# A nanobody against a bacterial DUF2283 protein

A leucine sits in a loop of the target, a bacterial DUF2283 domain-containing protein, between a lysine and an aspartate. The strands beside it mix acidic and hydrophobic side chains.

Target sequence: MKVHFDEKLDALYFHLDDSKIVESEEIQPGIIFDFNDQNQVVGIEIIQVRTRIPHANFKKIELEVS

Starting nanobody (VHH): QVQLVESGGGLVQPGGSLRLSCAASGFSVRLYTMYWVRQAPGKGPEWLSHMSRGTNVTKYTDSVKGRFTISRDNAKNTLYLQMNSLKPDDTAVYYCVAVHLAYGDLDYWGQGTQVTVSS

Co-folded model of the target and the binder:
Amino acid sequence: MKVHFDEKLDALYFHLDDSKIVESEEIQPGIIFDFNDQNQVVGIEIIQVRTRIPHANFKKIELEVS
Amino acid sequence: QVQLVESGGGLVQPGGSLRLSCAASGFSVRLYTMYWVRQAPGKGPEWLSHMSRGTNVTKYTDSVKGRFTISRDNAKNTLYLQMNSLKPDDTAVYYCVAVHLAYGDLDYWGQGTQVTVSS
């Protein structure tokens, strides 16, 4: 899993799987799911990130695994 | 087959206006980040404006802000650039570019359309 923040676009992309994207759906304004040919989510794009998470620091991302 | 085809370029006098079109096929312009980029002779590419995926968030470089307007028509699958108050410095080949953050450096580029601003 890879997370990419593009500062110029103010967009986050979550890479969940490497299979080819064949369909996409905007499930809410500015939140887009990308699907493979098995209807599985392979990526998620979130735009206008700083308006959604105004104090976000993407230089420091914490992943907690229990 | 992803394809982008620009049109609407031409010769125009300073102060004039042009509207560029970018017809897309093989994907929806709503679901890609769409850019206009220009390249003048002997200069590097200048990324002028973009429109976000889904929601119509737009951004412009300072050199064109207030003069150029990016828009799209999702029903026609077409991106536009309205260019007003054109200057000789706007002379360049104009490209439509589709970007998807999932693909990194695999941007899709059109062939370009020439805009010439001259007396």

Numbering runs sequentially along each chain, without an antibody scheme. Every structure and outcome here is computed, and none is measured in an assay. Each mutant is built on, and compared with, the best design so far, called the working design.

At the start, the nanobody's T33, Y35, H50 and L101 surround the target's loop leucine, L9. Its R53 forms salt bridges with target D34 and E45, while CDR3 lies against target Y13 and I21.

## The L9 loop and its neighbours

By the model's reckoning, the CDR3 mutant L101F is a weaker binder than the starting design. The leucine rests against target D6, L9 and Y13, and phenylalanine keeps these while also reaching H4. No lost contact explains the result, though a rigid ring may fit here less comfortably than an aliphatic side chain.

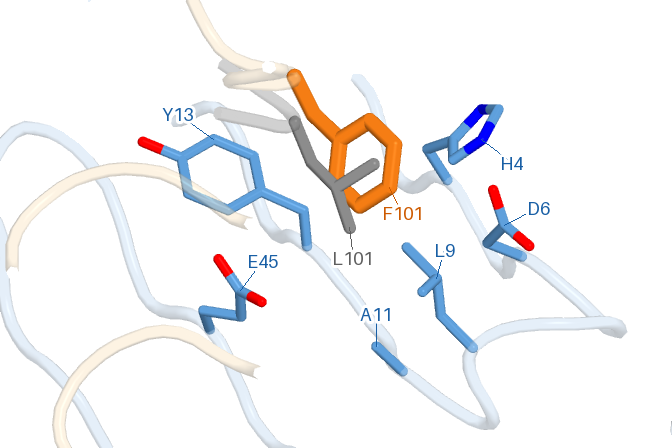
L101F near target H4, D6, L9 and Y13, with the old side chain gray, the new one orange and target residues blue. These views use one predicted model apiece and draw its polar contacts as dashes; only those that persist from model to model count as bonds in the text.

Y35V, in CDR1, makes the predicted interaction neither stronger nor weaker. Tyrosine touches target L9, whereas the shorter valine makes no lasting contact. The nanobody's L101 trades target L9 for A11, and framework W47 meets target K8, which may compensate. Y35 stays.

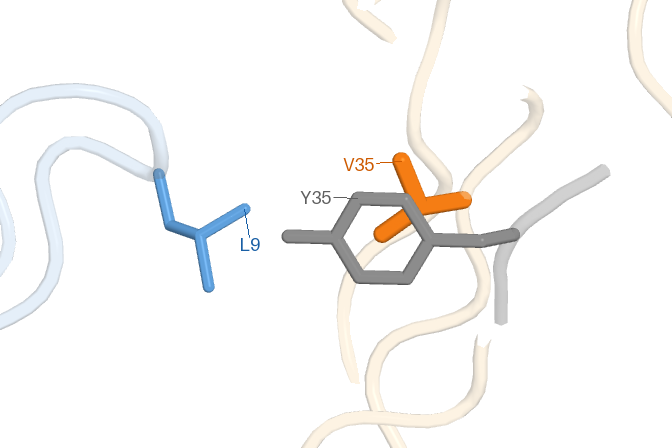
Y35V beside target L9.

Per the model, H50Y/Y103R probably impairs recognition of the target. H50 in CDR2 lies against target L9, and Y103 in CDR3 against target I21. The mutant cannot be placed reliably, so its contacts are unknown and neither substitution can be singled out.

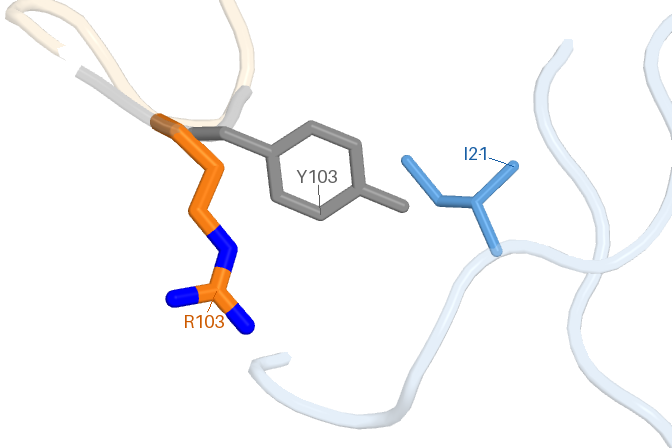
Y103R beside target I21.

For S52Y/G104P, the model reports improved binding. In CDR2, serine touches only target I47. Tyrosine keeps that contact, leans on target L9 and hydrogen-bonds to its backbone, a sensible use of a hydrophobic ring with a polar tip. Position 104 in CDR3 has no persistent contact either way, although proline could stiffen the loop. Among other shifts, the nanobody's R30 gains a salt bridge with target E23 and its H100 leaves target Y13. The credit cannot be divided, and both substitutions enter the working design.

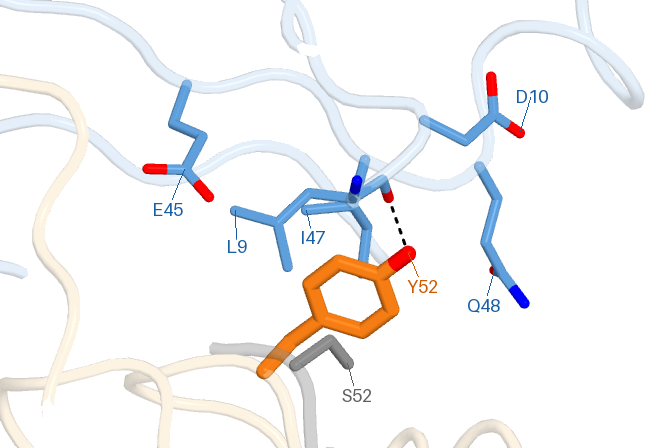
S52Y among target L9, D10, E45, I47 and Q48.

## CDR2 and CDR3 along the strands

The CDR2 mutant T55I is predicted to bind more weakly than the working design. Threonine sits against target E26 and I32, while isoleucine contacts E26 and I47, and the nanobody's R30 loses its salt bridge. Threonine hydrogen-bonds to target E26 in the starting complex, so a small polar residue plausibly suits this acidic neighbour better.

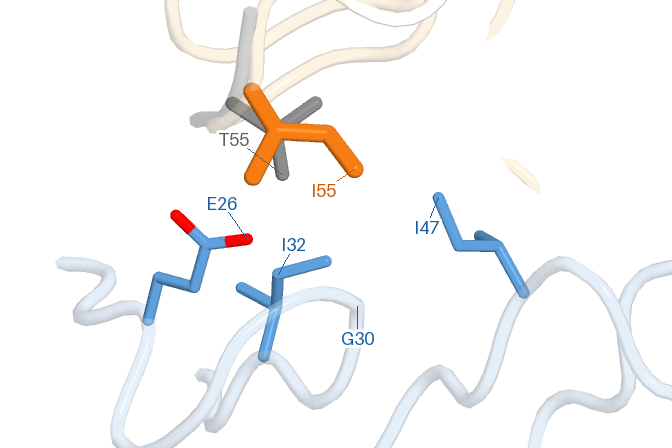
T55I near target E26, G30, I32 and I47.

Relative to the working design, H50W/H100Y weakens the modelled interaction. Tryptophan at 50 still meets target L9. In CDR3, H100 only grazes target I21 and D34, whereas tyrosine settles against I21. The salt bridge from nanobody R30 to target E23 again disappears. The larger rings may disturb the fit, but either could be responsible.

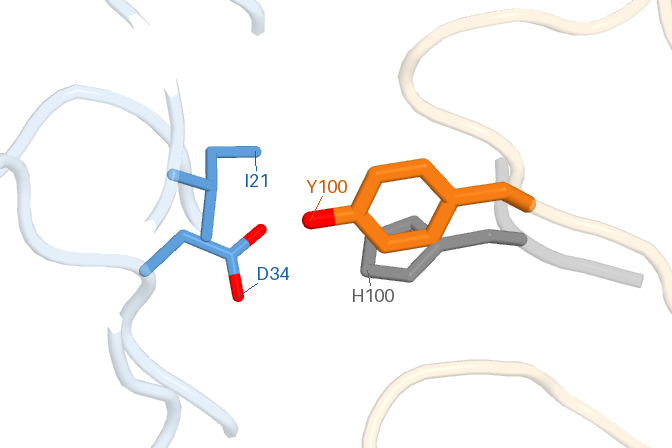
H100Y near target I21 and D34.

According to the model, Y52V/Y103R probably impairs recognition severely. Valine lacks the reach and the hydroxyl that Y52 brings to target L9, and arginine puts a charge beside the hydrophobic target I21. Both are plausible costs, but no dependable pose emerges to distinguish them.

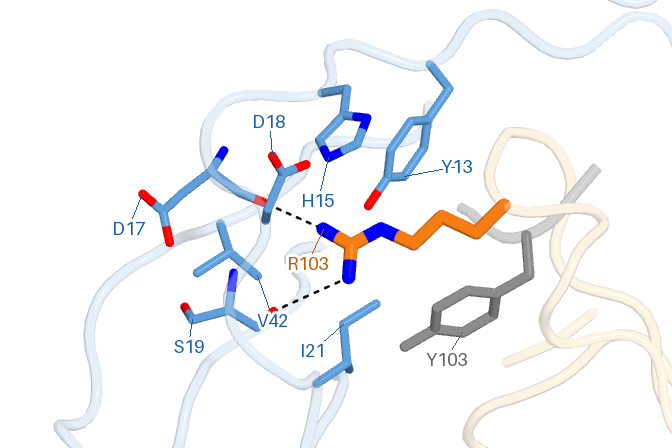
Y103R with target Y13, H15, I21 and nearby residues.

Model output for V57I shows essentially unaltered binding. This CDR2 valine touches target I47, and isoleucine extends to Q48 as well. Either branched side chain appears adequate, and the working design keeps valine.

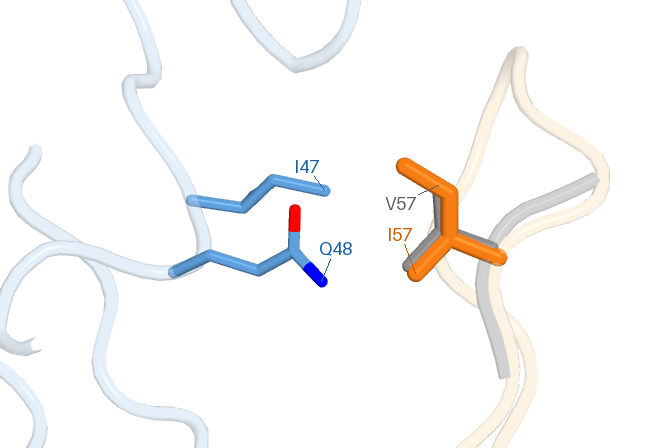
V57I beside target I47 and Q48.

By the model's reckoning, L31R/G54L is a stronger binder than the working design. In CDR1, L31 just brushes target E23 and S24, and arginine finds no regular partner. In CDR2, G54 hardly reaches target E26, whereas leucine spreads across S24, E25 and I32. The nanobody's R53 picks up target I32 as T55 gives it up, and R30 loses its salt bridge. Added packing at 54 is a possible explanation, but the longer-range attraction of R31 to an acidic surface could also contribute. Both substitutions are carried forward.

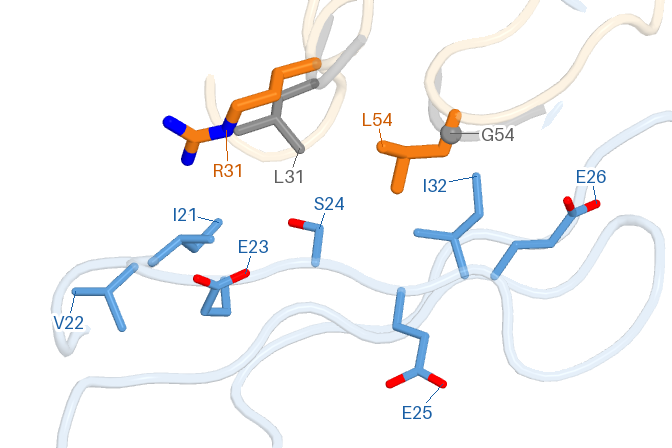
G54L and L31R along target I21 to E26, with I32 nearby.

Y103N leaves the computed interaction about as strong as before. Asparagine gives up the tyrosine's contact with target I21. Elsewhere, the nanobody's K59 and Y52 engage target D10 and P104 reaches target H4, while L101 loses target L9 and E45. The I21 contact seems dispensable, but with nothing gained overall, Y103 stays.

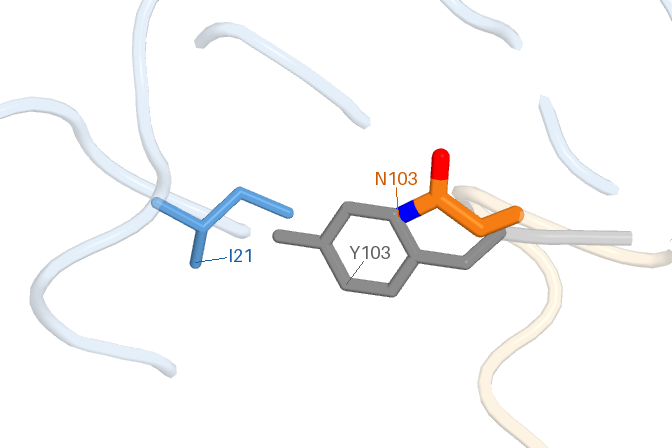
Y103N beside target I21.

## The acidic face around target I32

Per the model, R53T probably impairs recognition of the target, and by a wide margin. This CDR2 arginine forms salt bridges with target D34 and E45, hydrogen-bonds to S24 and lies against I32. Threonine only skims I32 and E45, and the nanobody's L101 also loses target D6. Length and positive charge both appear important, since they let one side chain cross a hydrophobic residue and pair with two carboxylates.

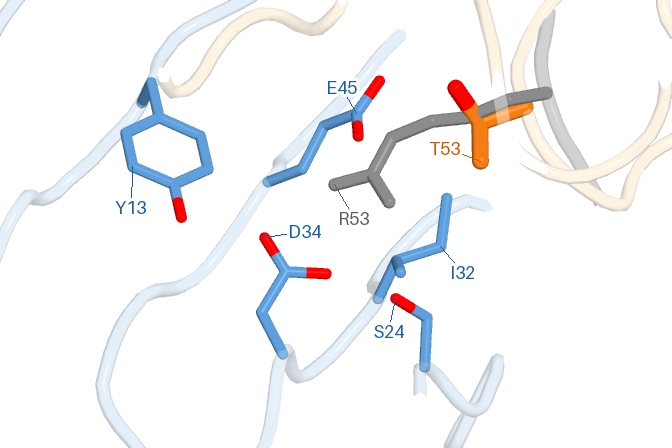
R53T among target Y13, S24, I32, D34 and E45.

For L54D, the model reports much the same binding. Aspartate retains target I32 but loses S24 and E25, and the nanobody's T55 replaces R53 in touching I32. The contacts do not explain why a negative charge is tolerated on this acidic face, and the result argues against leucine's packing being essential. L54 is retained.

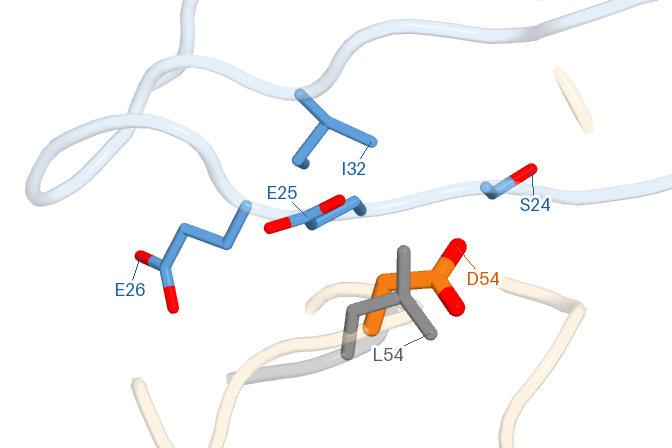
L54D near target S24, E25, E26 and I32.

The L54F/Y103N mutant is expected to bind more weakly than the working design. Of the leucine's partners, phenylalanine keeps only target S24, and asparagine again leaves target I21. The nanobody's P104 gains target H4, while L101 loses target E45. Because Y103N alone is neutral in this background, suspicion falls on F54, whose ring may be too bulky where leucine and aspartate both fit.

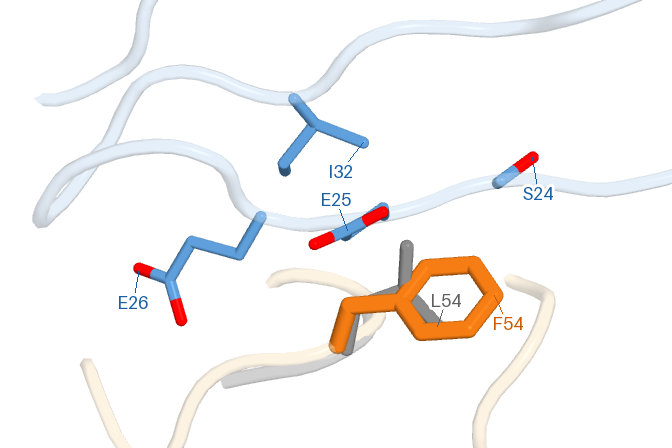
L54F near target S24, E25, E26 and I32.

Relative to the working design, Y35H/R53Y makes the predicted interaction far weaker. Histidine puts a smaller polar ring beside target L9, and tyrosine removes the charge that pairs with target D34 and E45. The model finds no trustworthy placement for this mutant. Given R53T, losing the arginine could be enough, but the effect of H35 remains unknown.

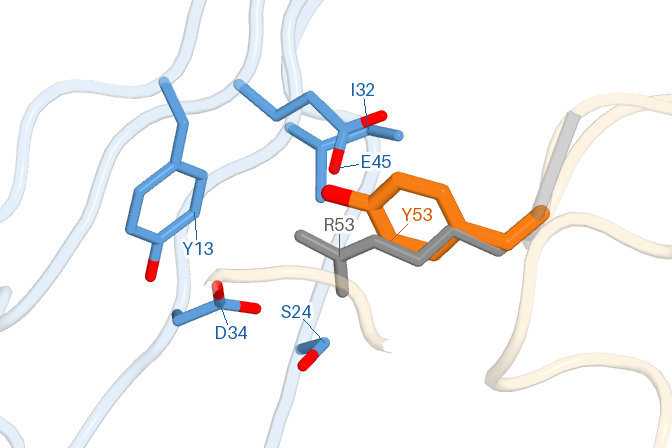
R53Y, overlaid on the earlier design's pose, among target Y13, S24, I32, D34 and E45.

## The hydrophobic cluster at target L9

According to the model, L101V probably leaves recognition intact. Valine keeps target L9, Y13 and E45 but no longer reaches D6 or A11. The nanobody's Y35 and Y52 gain hydrogen bonds to the target loop's backbone and K59 pairs with target D10, perhaps offsetting the loss. Together with L101F, this suggests that the position tolerates shrinking better than enlarging. L101 stays.

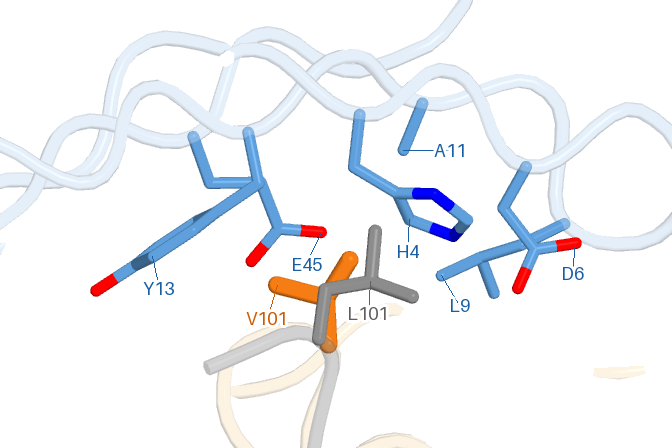
L101V among target D6, L9, A11, Y13 and E45.

Model output for Y35L shows improved binding. Leucine contacts target L9 as tyrosine does, and the nanobody's V99 now joins it, while L101 releases target L9 and L54 releases target I32. Leucine may be long enough to reach L9, which valine does not, yet compact enough to let its neighbours close in. The substitution is kept.

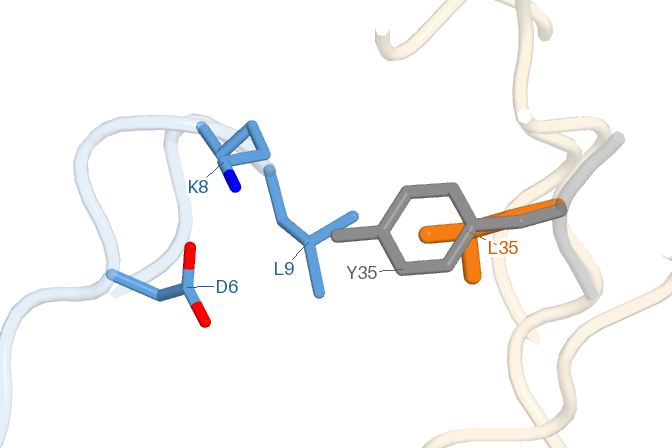
Y35L near target D6, K8 and L9.

## What the target wants

The best design overall carries L31R/Y35L/S52Y/G54L/G104P. It is predicted to bind far more strongly than the starting nanobody, with a confidently modelled interface.

Final sequence: QVQLVESGGGLVQPGGSLRLSCAASGFSVRRYTMLWVRQAPGKGPEWLSHMYRLTNVTKYTDSVKGRFTISRDNAKNTLYLQMNSLKPDDTAVYYCVAVHLAYPDLDYWGQGTQVTVSS

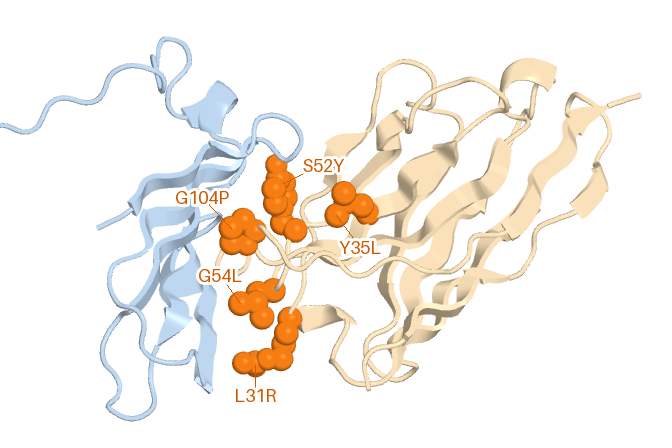
The final complex, with the target pale blue, the nanobody pale orange and side chains that differ from the start as orange spheres.

The predictions favor a binder that encloses target L9 and pairs a positive charge with target D34 and E45. The nanobody's T33, L35, H50, Y52 and V99 form the enclosure, with leucine the best residue tried at 35, and H50 and Y52 also hydrogen-bonding to the L9 backbone. Arginine at 53 supplies the charge and is the clearest single requirement. Beside the enclosure, the nanobody's W47 and K59 meet target K8 and D10.

The model also favors an aliphatic residue at 101 against target Y13 and threonine at 55 against target E26. Position 57 accepts valine or isoleucine, 54 accepts leucine or aspartate, and 103 accepts tyrosine or asparagine.

The predictions argue against replacing R53, and against isoleucine at 55 or phenylalanine at 101 and probably at 54. Larger rings at 50 and 100, valine at 52 and arginine at 103 also warrant caution, although each appears only in double mutants.